# Designing an antibody against mannitol-1-phosphate 5-dehydrogenase

An arginine sits at the end of a helix in this bacterial mannitol-1-phosphate 5-dehydrogenase, offering a positive charge to an approaching antibody. Our binder is an Fv, the paired heavy-chain and light-chain variable domains. Structures and binding effects here are model predictions, not experimental findings.

Target sequence: MKALHFGAGNIGRGFIGKLLADAGITLTFADVNQVVLDALNARHSYQVHVVGENEQVETVSGVNAVSSIGDDVIDLIASVDLVTTAVGPVVLERIAPAVAKGLAKRKAQASIPR

Starting antibody: VH: DVQLQESGPSLVKPSQTLSLTCSVTGDSITSRAWSWIRKFPGNRLEYMGFVLADGETDYNPSLKSRISITRDTSKNQYYLDLNSVTTEDTATYYCANVNGVYWGQGTLVTVSA VL: DIVLTQSPATLSVTPGNSVSLSCRASQSVFEILHWYQQKSHESPRLLIKYAFIRASGIPSRFSGSGSGTDFTLSINSVETEDFGMYFCQQSQRGSYTFGGGTKLEIK

Structure prediction before any mutation:
Amino acid sequence: MKALHFGAGNIGRGFIGKLLADAGITLTFADVNQVVLDALNARHSYQVHVVGENEQVETVSGVNAVSSIGDDVIDLIASVDLVTTAVGPVVLERIAPAVAKGLAKRKAQASIPR
Amino acid sequence: DVQLQESGPSLVKPSQTLSLTCSVTGDSITSRAWSWIRKFPGNRLEYMGFVLADGETDYNPSLKSRISITRDTSKNQYYLDLNSVTTEDTATYYCANVNGVYWGQGTLVTVSA
Amino acid sequence: DIVLTQSPATLSVTPGNSVSLSCRASQSVFEILHWYQQKSHESPRLLIKYAFIRASGIPSRFSGSGSGTDFTLSINSVETEDFGMYFCQQSQRGSYTFGGGTKLEIK
Repeated sequence: MKALHFGAGNIGRGFIGKLLADAGITLTFADVNQVVLDALNARHSYQVHVVGENEQVETVSGVNAVSSIGDDVIDLIASVDLVTTAVGPVVLERIAPAVAKGLAKRKAQASIPR
Repeated sequence: DVQLQESGPSLVKPSQTLSLTCSVTGDSITSRAWSWIRKFPGNRLEYMGFVLADGETDYNPSLKSRISITRDTSKNQYYLDLNSVTTEDTATYYCANVNGVYWGQGTLVTVSA
Repeated sequence: DIVLTQSPATLSVTPGNSVSLSCRASQSVFEILHWYQQKSHESPRLLIKYAFIRASGIPSRFSGSGSGTDFTLSINSVETEDFGMYFCQQSQRGSYTFGGGTKLEIK
């Protein structure tokens, strides 16, 4: 199962990313910040502090990241099983055209006989 | 618009340090992660290592005792230093961003006595 | 280190026919596998990233598939400019590694 998550900030990686990874879901982040994209894509892993009785550091592995603008994110929206966001309304309006294009691509793919 | 160009010596003697420069134009060196890759005779590619935007490095373990990747942000350049070279280090050296979108043209470095 | 084994080593094809190139990883790289083309005297050119995403400017006749350990690059209706070397690369864990390459040549 594959997911695309918009927003590679602390909430996206720490809360949603950990939940999806624990469920065995292959996770791709989308963000506009190239420094964050390069850091995630250099190692395809990051660390999360798990708050509880004993504070622990856990590693989330097998992740990647793409720019939230451009064709990559459209192709991913067309192919993933889940799309999630941790972004505000202004960013949601900016990504909406890509989401619409990806959904249109999914519809075209579904109309192919199989 | 981002362009990379390798420069440095084409001939290095064994036991010396191979030093190469990658000059970056069209983007700030601090906005991306940058890497070095080499191609041996016989078309074998080897990833050598990278430097992140914050200056953190990661090196191929087979080279870790000999390799250093550094930057000069005022010149918008990053560098490869490979110590104690042998004839087995003869290769074409490329600089590239970590994602492999932008590459230099490559520079052949021959290690020979 | 993760070893990437490409097959075949050489693939001869008549222009207009379609081909598939294989890359097998010694352990799972998830979908964090990329494909490059390199022609003589040129730098590598990124074709496919993350198993199936075409890089910017890459013709739609190139496509990628696979996950885990088994990956395929497909070229529909090969054109004369497609001949050259093809490499897979993983960036999932440890030192990044390349496959040994597949030479695509005119039959």

Numbering runs sequentially along each chain, without an antibody numbering scheme. The arginine is target R43, and its helix also presents V35, D38, N41 and A42, mostly to the heavy chain. The light chain reaches the target's loop residues H44 and G62, strand residues K2 and N64, and D72 and L76 on another helix. Each candidate is built on the best design so far, the baseline, and compared with it.

## Heavy-chain E56A and D58W

Heavy-chain E56A and D58W, applied together, yield a looser predicted binder. In the baseline, both CDR-H2 carboxylates form salt bridges with target R43. Neither alanine nor tryptophan can supply that charge, a plausible cost, although the candidate has no reliable pose to confirm it.

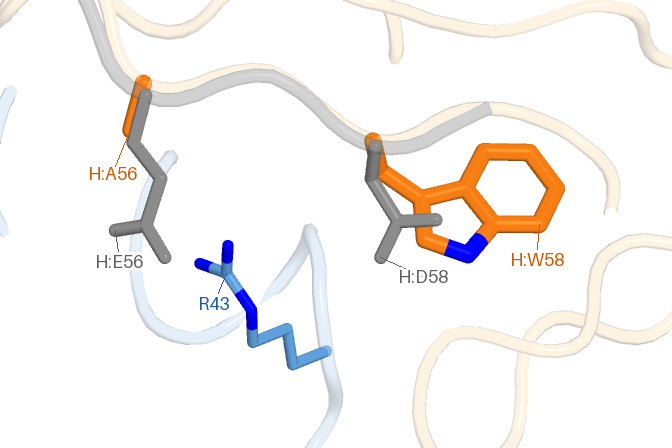
Heavy-chain E56A and D58W beside target R43, with old side chains in gray, new ones in orange and target residues in blue. Each close-up shows one of several predicted models, with close polar atoms joined by dashes; only those that persist from model to model count as bonds in the text.

## Heavy-chain A33G and light-chain E31I

Engineered into the baseline, heavy-chain A33G and light-chain E31I loosen predicted binding. Heavy-chain A33 in CDR-H1 rests against target D38 and hydrogen-bonds to it through the backbone, while light-chain E31 in CDR-L1 pairs with target K2. Glycine removes a methyl group and isoleucine a charge. With the new pose uncertain, either could be responsible.

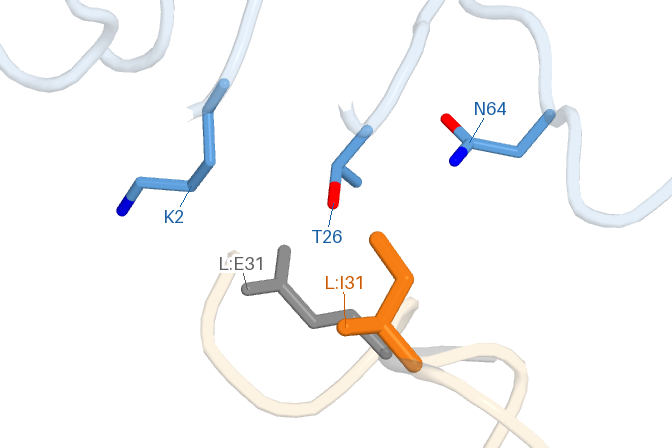
Light-chain E31I with target K2, T26 and N64.

## Heavy-chain D58N and light-chain F30Y

Heavy-chain D58N with light-chain F30Y pushes predicted binding downward. Asparagine keeps the shape of the aspartate facing target R43 but drops its charge. Tyrosine adds a hydroxyl to the CDR-L1 ring lying against target G62. Both changes look conservative, yet the model cannot place this candidate with confidence.

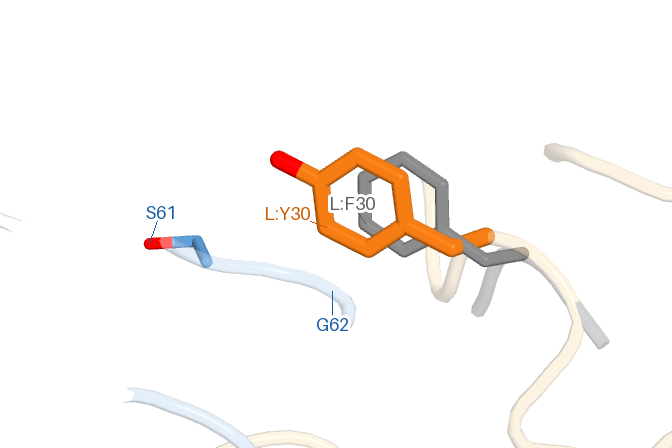
Light-chain F30Y with target S61 and G62.

## Heavy-chain A53F and light-chain I53K

The binder with heavy-chain A53F and light-chain I53K should bind less avidly than the baseline. The alanine in CDR-H2 touches target V35, and the isoleucine in CDR-L2 lies against target D72 and L76. Phenylalanine may crowd the first spot, or lysine may suit the leucine poorly; no dependable pose settles the question.

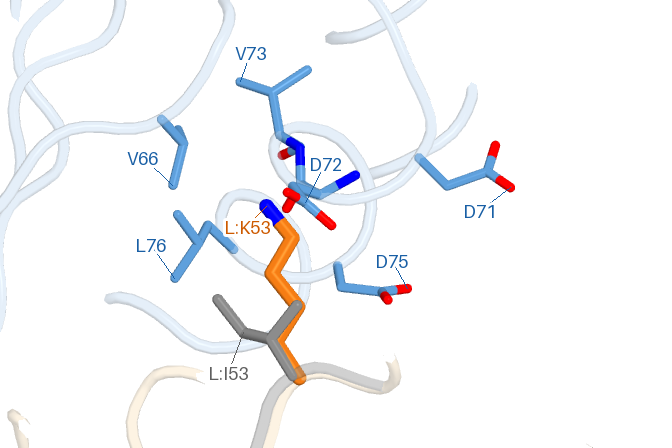
Light-chain I53K, laid onto the earlier design's pose, with nearby target residues including D72 and L76.

## Heavy-chain D58I

Heavy-chain D58I, applied alone, yields a looser predicted binder. A branched hydrocarbon replaces a salt-bridge partner of target R43, and the pose becomes uncertain. Isoleucine presumably offers the arginine too little in return, though one substitution cannot show that the position requires a charge.

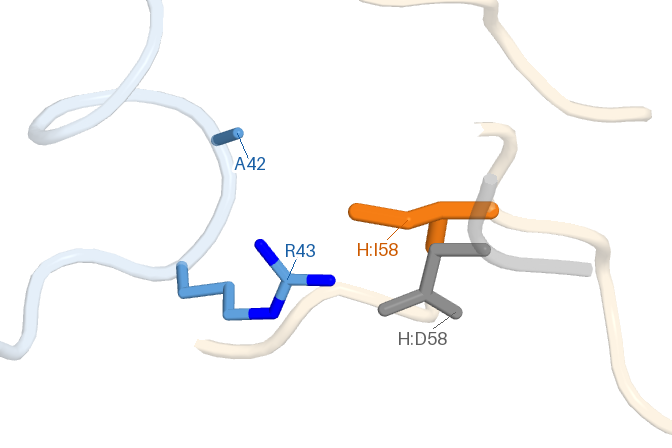
Heavy-chain D58I with target A42 and R43.

## Heavy-chain E56R and light-chain I53T

Introduced together, heavy-chain E56R and light-chain I53T loosen predicted binding. Arginine puts a positive charge where glutamate paired with target R43, and threonine shrinks the nonpolar surface available to target L76. Repulsion and poorer packing are both reasonable guesses, since the new contacts cannot be read reliably.

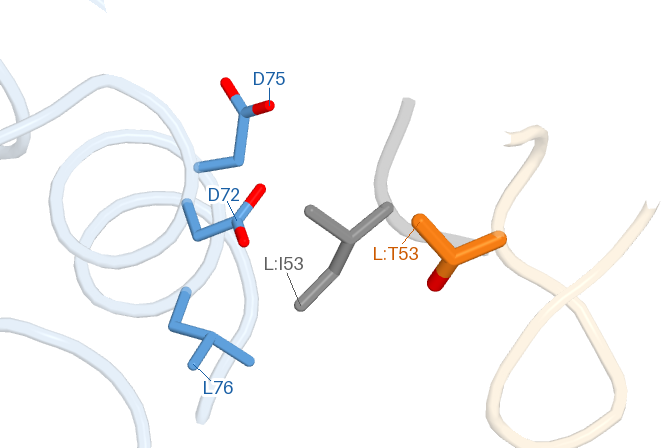
Light-chain I53T with target D72, D75 and L76.

## Heavy-chain N99Q

Heavy-chain N99Q leaves predicted binding about where it was. The CDR-H3 asparagine hydrogen-bonds to target D38, whereas the longer glutamine only grazes target D38 and N41. That hydrogen bond apparently contributes little, and the baseline keeps its asparagine.

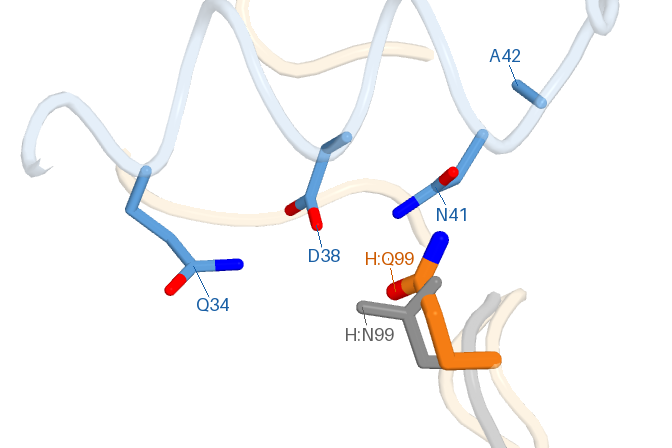
Heavy-chain N99Q with target Q34, D38, N41 and A42.

## Heavy-chain L52N

The binder with heavy-chain L52N is expected to bind less avidly than the baseline. This CDR-H2 leucine only brushes target D38, A39, A42 and R43, so its contacts hardly explain the drop. The asparagine version has no trustworthy pose. Perhaps leucine supports the loop or shelters the neighboring alanines of the target.

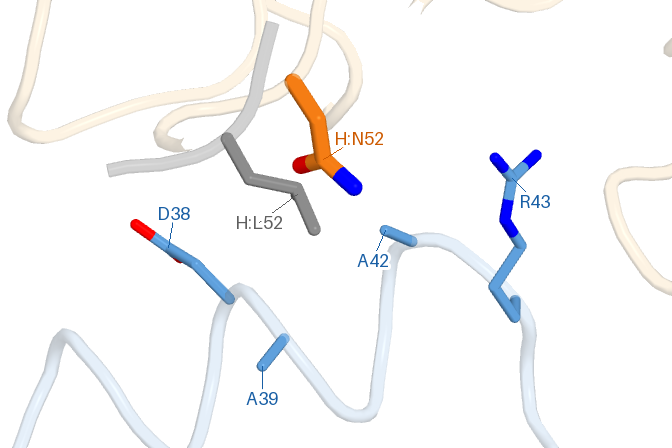
Heavy-chain L52N with target D38, A39, A42 and R43.

## Heavy-chain L52E

Heavy-chain L52E, applied to the baseline, yields a looser predicted binder. Glutamate might pair with target R43, but it would also lie near target D38, and no clear pose emerges. Since the neutral amide also fares poorly, the simpler inference is that this position prefers a nonpolar side chain.

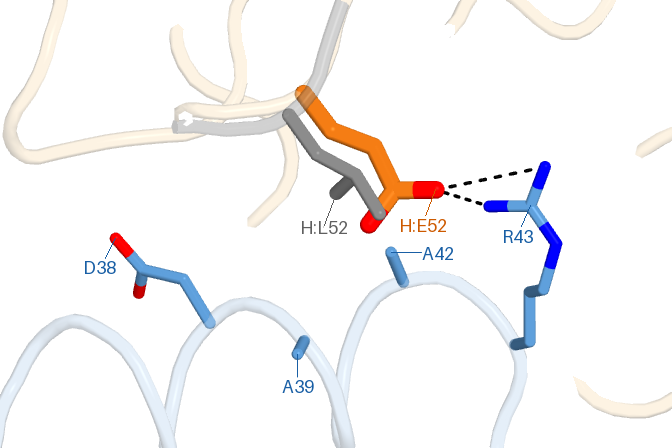
Heavy-chain L52E with target D38, A39, A42 and R43.

## Heavy-chain D58E and light-chain Y96F

Built into the baseline, heavy-chain D58E and light-chain Y96F loosen predicted binding. Glutamate keeps the charge facing target R43 but lengthens its reach. Phenylalanine removes the CDR-L3 hydroxyl that hydrogen-bonds to the backbone of target N41 and A42. Losing that donor may matter, but the pose is uncertain and neither change is isolated.

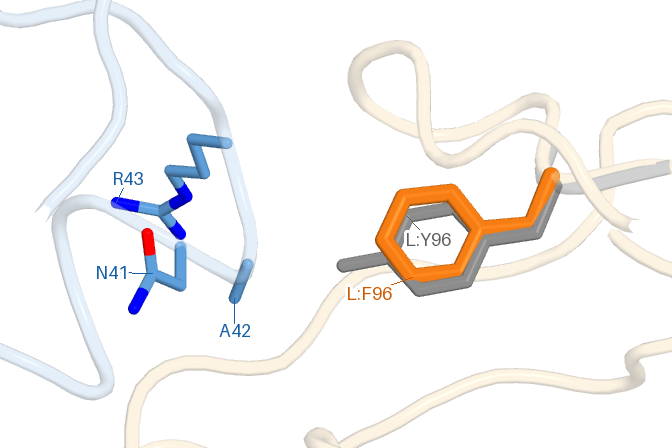
Light-chain Y96F with target N41, A42 and R43.

## Heavy-chain S31R and R32S

Heavy-chain S31R with R32S pushes predicted binding downward. The pair shifts an arginine one place along CDR-H1. Both original residues skim target Q34 and D38, and the serine also skims V35. Such light contacts do not explain the result, and the candidate's placement is unresolved.

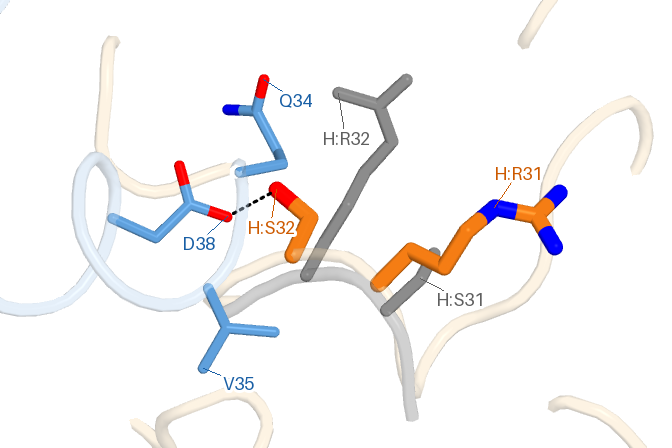
Heavy-chain S31R and R32S with target Q34, V35 and D38.

## Light-chain I53L

The binder with light-chain I53L should bind more avidly than the baseline. Isoleucine contacts target D72 and L76, while leucine keeps only the nonpolar partner, L76. Moving the branch one carbon outward may improve the fit without adding polarity, as lysine and threonine did. This candidate becomes the baseline.

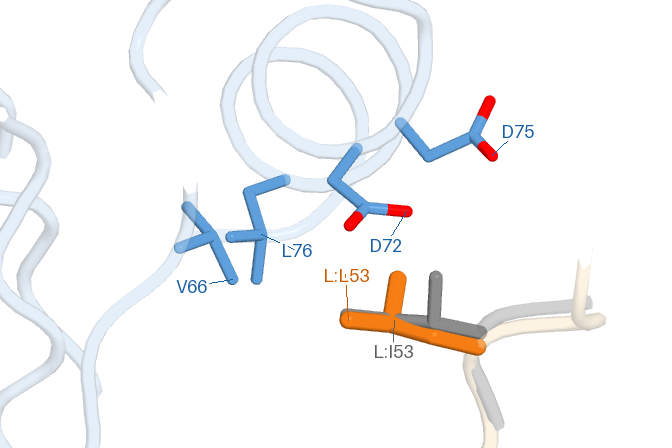
Light-chain I53L with target V66, D72, D75 and L76.

## Heavy-chain D58Y

Heavy-chain D58Y yields a binder predicted to be roughly equivalent to the baseline. The salt bridge gives way to a glancing contact with target R43. Meanwhile, heavy-chain L52 settles against target A42 as light-chain Y96 stops packing there. The bridge is evidently dispensable in this setting, though the contacts do not explain why tyrosine is tolerated and isoleucine is not. The aspartate stays.

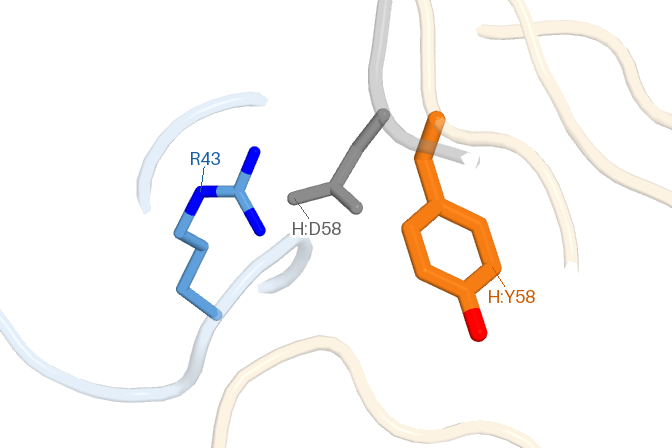
Heavy-chain D58Y with target R43.

## Heavy-chain R32Y and A33K

Engineered into the baseline, heavy-chain R32Y and A33K loosen predicted binding sharply. The arginine only grazes target Q34 and D38, but the alanine sits directly against D38. Lysine offers a complementary charge, yet may be too long for a spot approached so closely by the backbone. The model finds no convincing pose, and tyrosine may share the blame.

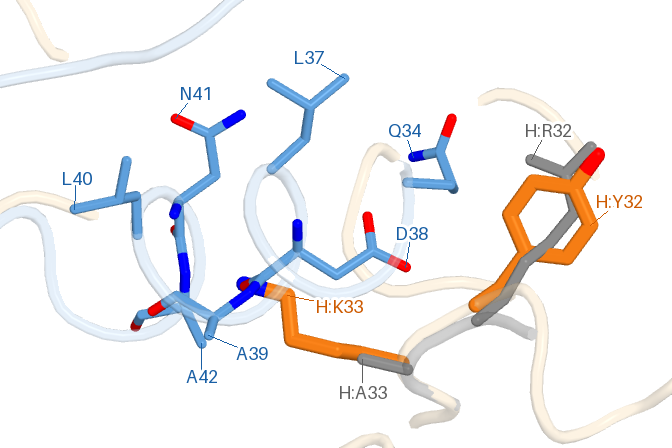
Heavy-chain R32Y and A33K, laid onto the earlier design's pose, with nearby target residues including Q34 and D38.

## Light-chain R93N and Y96K

Light-chain R93N with Y96K pushes predicted binding upward. Neither arginine nor asparagine at light-chain position 93 holds a steady target contact in this comparison. Lysine keeps the tyrosine's hydrogen bond to the backbone of target A42, but gives up the packing there and the bond to N41. Light-chain S91 also loses its backbone hydrogen bond to target H44.

These contacts do not explain the gain. Still, lysine can donate a hydrogen bond where phenylalanine cannot, suggesting that a donor matters more than a ring. Both CDR-L3 changes are carried forward.

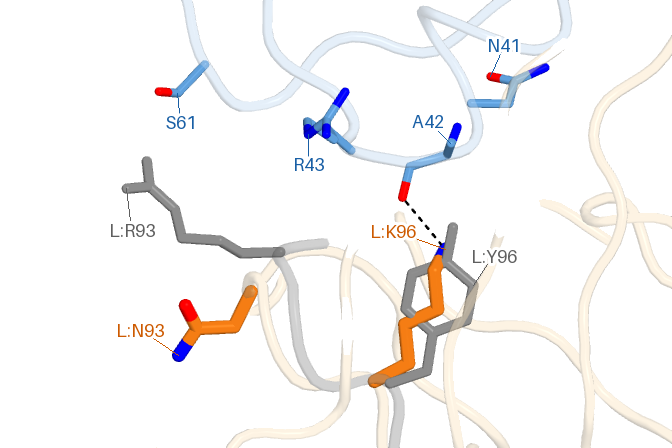
Light-chain R93N and Y96K with target N41, A42, R43 and S61.

## Heavy-chain V98L and N99G

The binder with heavy-chain V98L and N99G is expected to bind more avidly than the baseline. Valine reaches only target A42, whereas leucine lies across D38, N41 and A42. Glycine gives up the hydrogen bond to target D38, which glutamine already suggested was expendable, and heavy-chain F50 loses a contact with target R43. Broader coverage of the helix may outweigh those losses, perhaps with glycine making room. Both CDR-H3 changes enter the baseline.

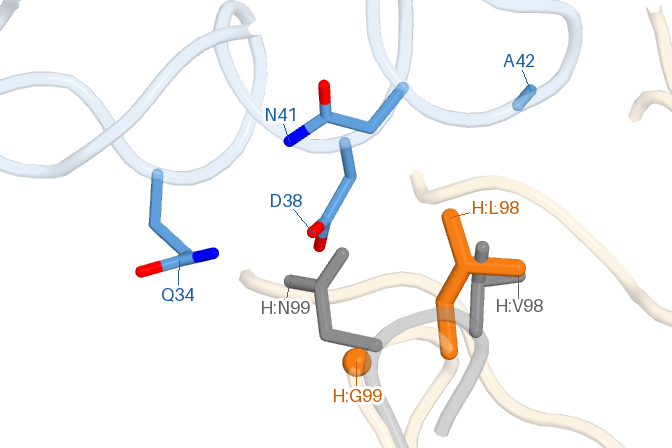
Heavy-chain V98L and N99G with target Q34, D38, N41 and A42.

## Heavy-chain L98D and light-chain Y50A

Heavy-chain L98D and light-chain Y50A, applied together, yield a binder predicted to roughly match the baseline. Aspartate merely brushes target N41 and A42. Alanine in CDR-L2 loses the tyrosine's hydrogen bond to target N41 and its packing against H44, N64 and V66, retaining a faint touch on N64.

Contacts gained elsewhere may compensate: heavy-chain F50 meets target R43, heavy-chain L52 meets target A39, and light-chain L53 meets target D72. Neither change is kept.

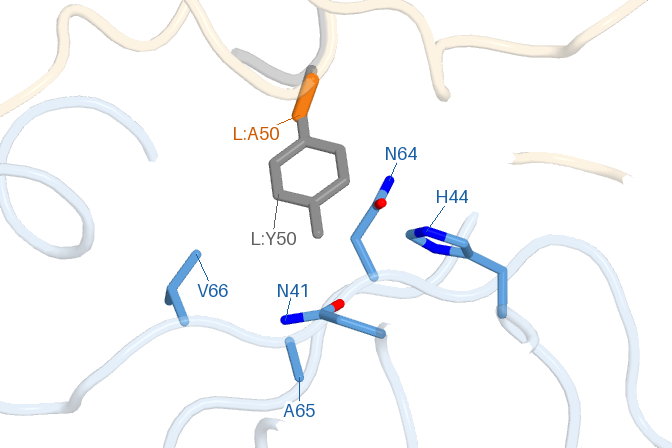
Light-chain Y50A with target N41, H44, N64, A65 and V66.

## Heavy-chain A33E and light-chain S91N

Introduced into the baseline, heavy-chain A33E and light-chain S91N greatly loosen predicted binding. Glutamate brings a negative charge against target D38, and the backbone hydrogen bond disappears. Asparagine in CDR-L3 loses the serine's hydrogen bond to target H44. Heavy-chain A53 also leaves target V35, and heavy-chain L98 leaves target D38 and N41. Repulsion and crowding could be dislodging the heavy chain, although the two changes cannot be separated.

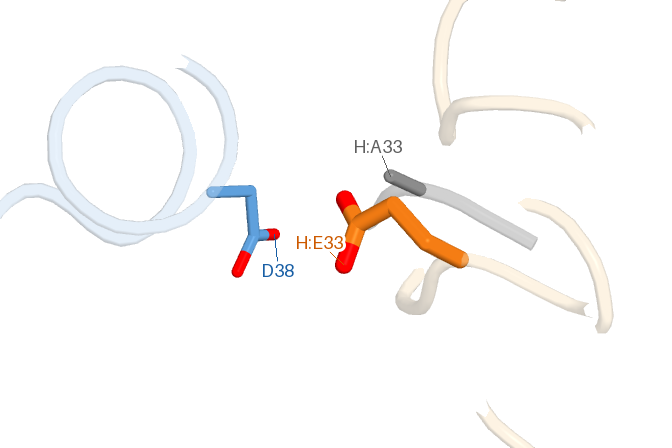
Heavy-chain A33E with target D38.

## The resulting design

The best design carries heavy-chain V98L and N99G with light-chain I53L, R93N and Y96K. It is predicted to bind far better than the start, with moderate confidence in the modelled interface.

Final antibody: VH: DVQLQESGPSLVKPSQTLSLTCSVTGDSITSRAWSWIRKFPGNRLEYMGFVLADGETDYNPSLKSRISITRDTSKNQYYLDLNSVTTEDTATYYCANLGGVYWGQGTLVTVSA VL: DIVLTQSPATLSVTPGNSVSLSCRASQSVFEILHWYQQKSHESPRLLIKYAFLRASGIPSRFSGSGSGTDFTLSINSVETEDFGMYFCQQSQNGSKTFGGGTKLEIK

In this model, light-chain N93 and G94 also form backbone-to-backbone hydrogen bonds with target R43, contacts not evident when R93N was introduced.

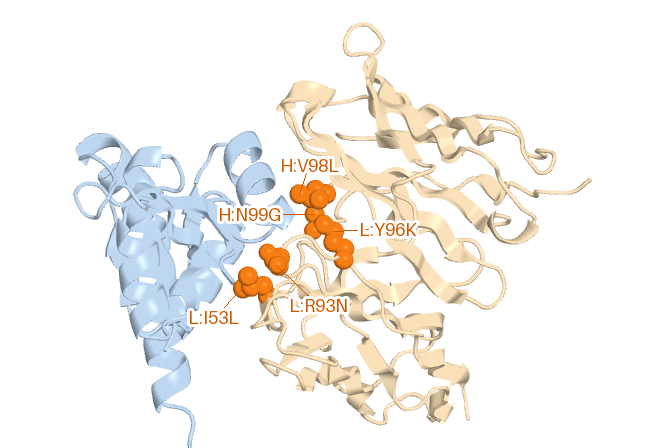
The whole final complex, with the target in pale blue, the binder in pale orange and side chains that differ from the start as orange spheres.

## What this target wants

The predictions favor close coverage of the target helix from V35 to R43. Against target D38, they favor alanine at heavy-chain 33: every candidate replacing it fares worse, especially those with long charged residues, though each carries a second change. Near target A42, they favor leucine at heavy-chain 52 and a hydrogen-bond donor at light-chain 96, with lysine there paired with light-chain N93. Heavy-chain L98 with G99 is also favored, although that leucine and light-chain Y50 can be replaced together at little predicted cost.

Target R43 is well served by heavy-chain E56 and D58, with tyrosine tolerated at 58. Target L76 favors leucine at light-chain 53. Light-chain E31 against target K2 and light-chain S91 against target H44 are worth retaining, though neither is tested alone.

The predictions argue against polar residues at heavy-chain 52, isoleucine at heavy-chain 58, bulk at heavy-chain 33, and like charges facing target D38 or R43.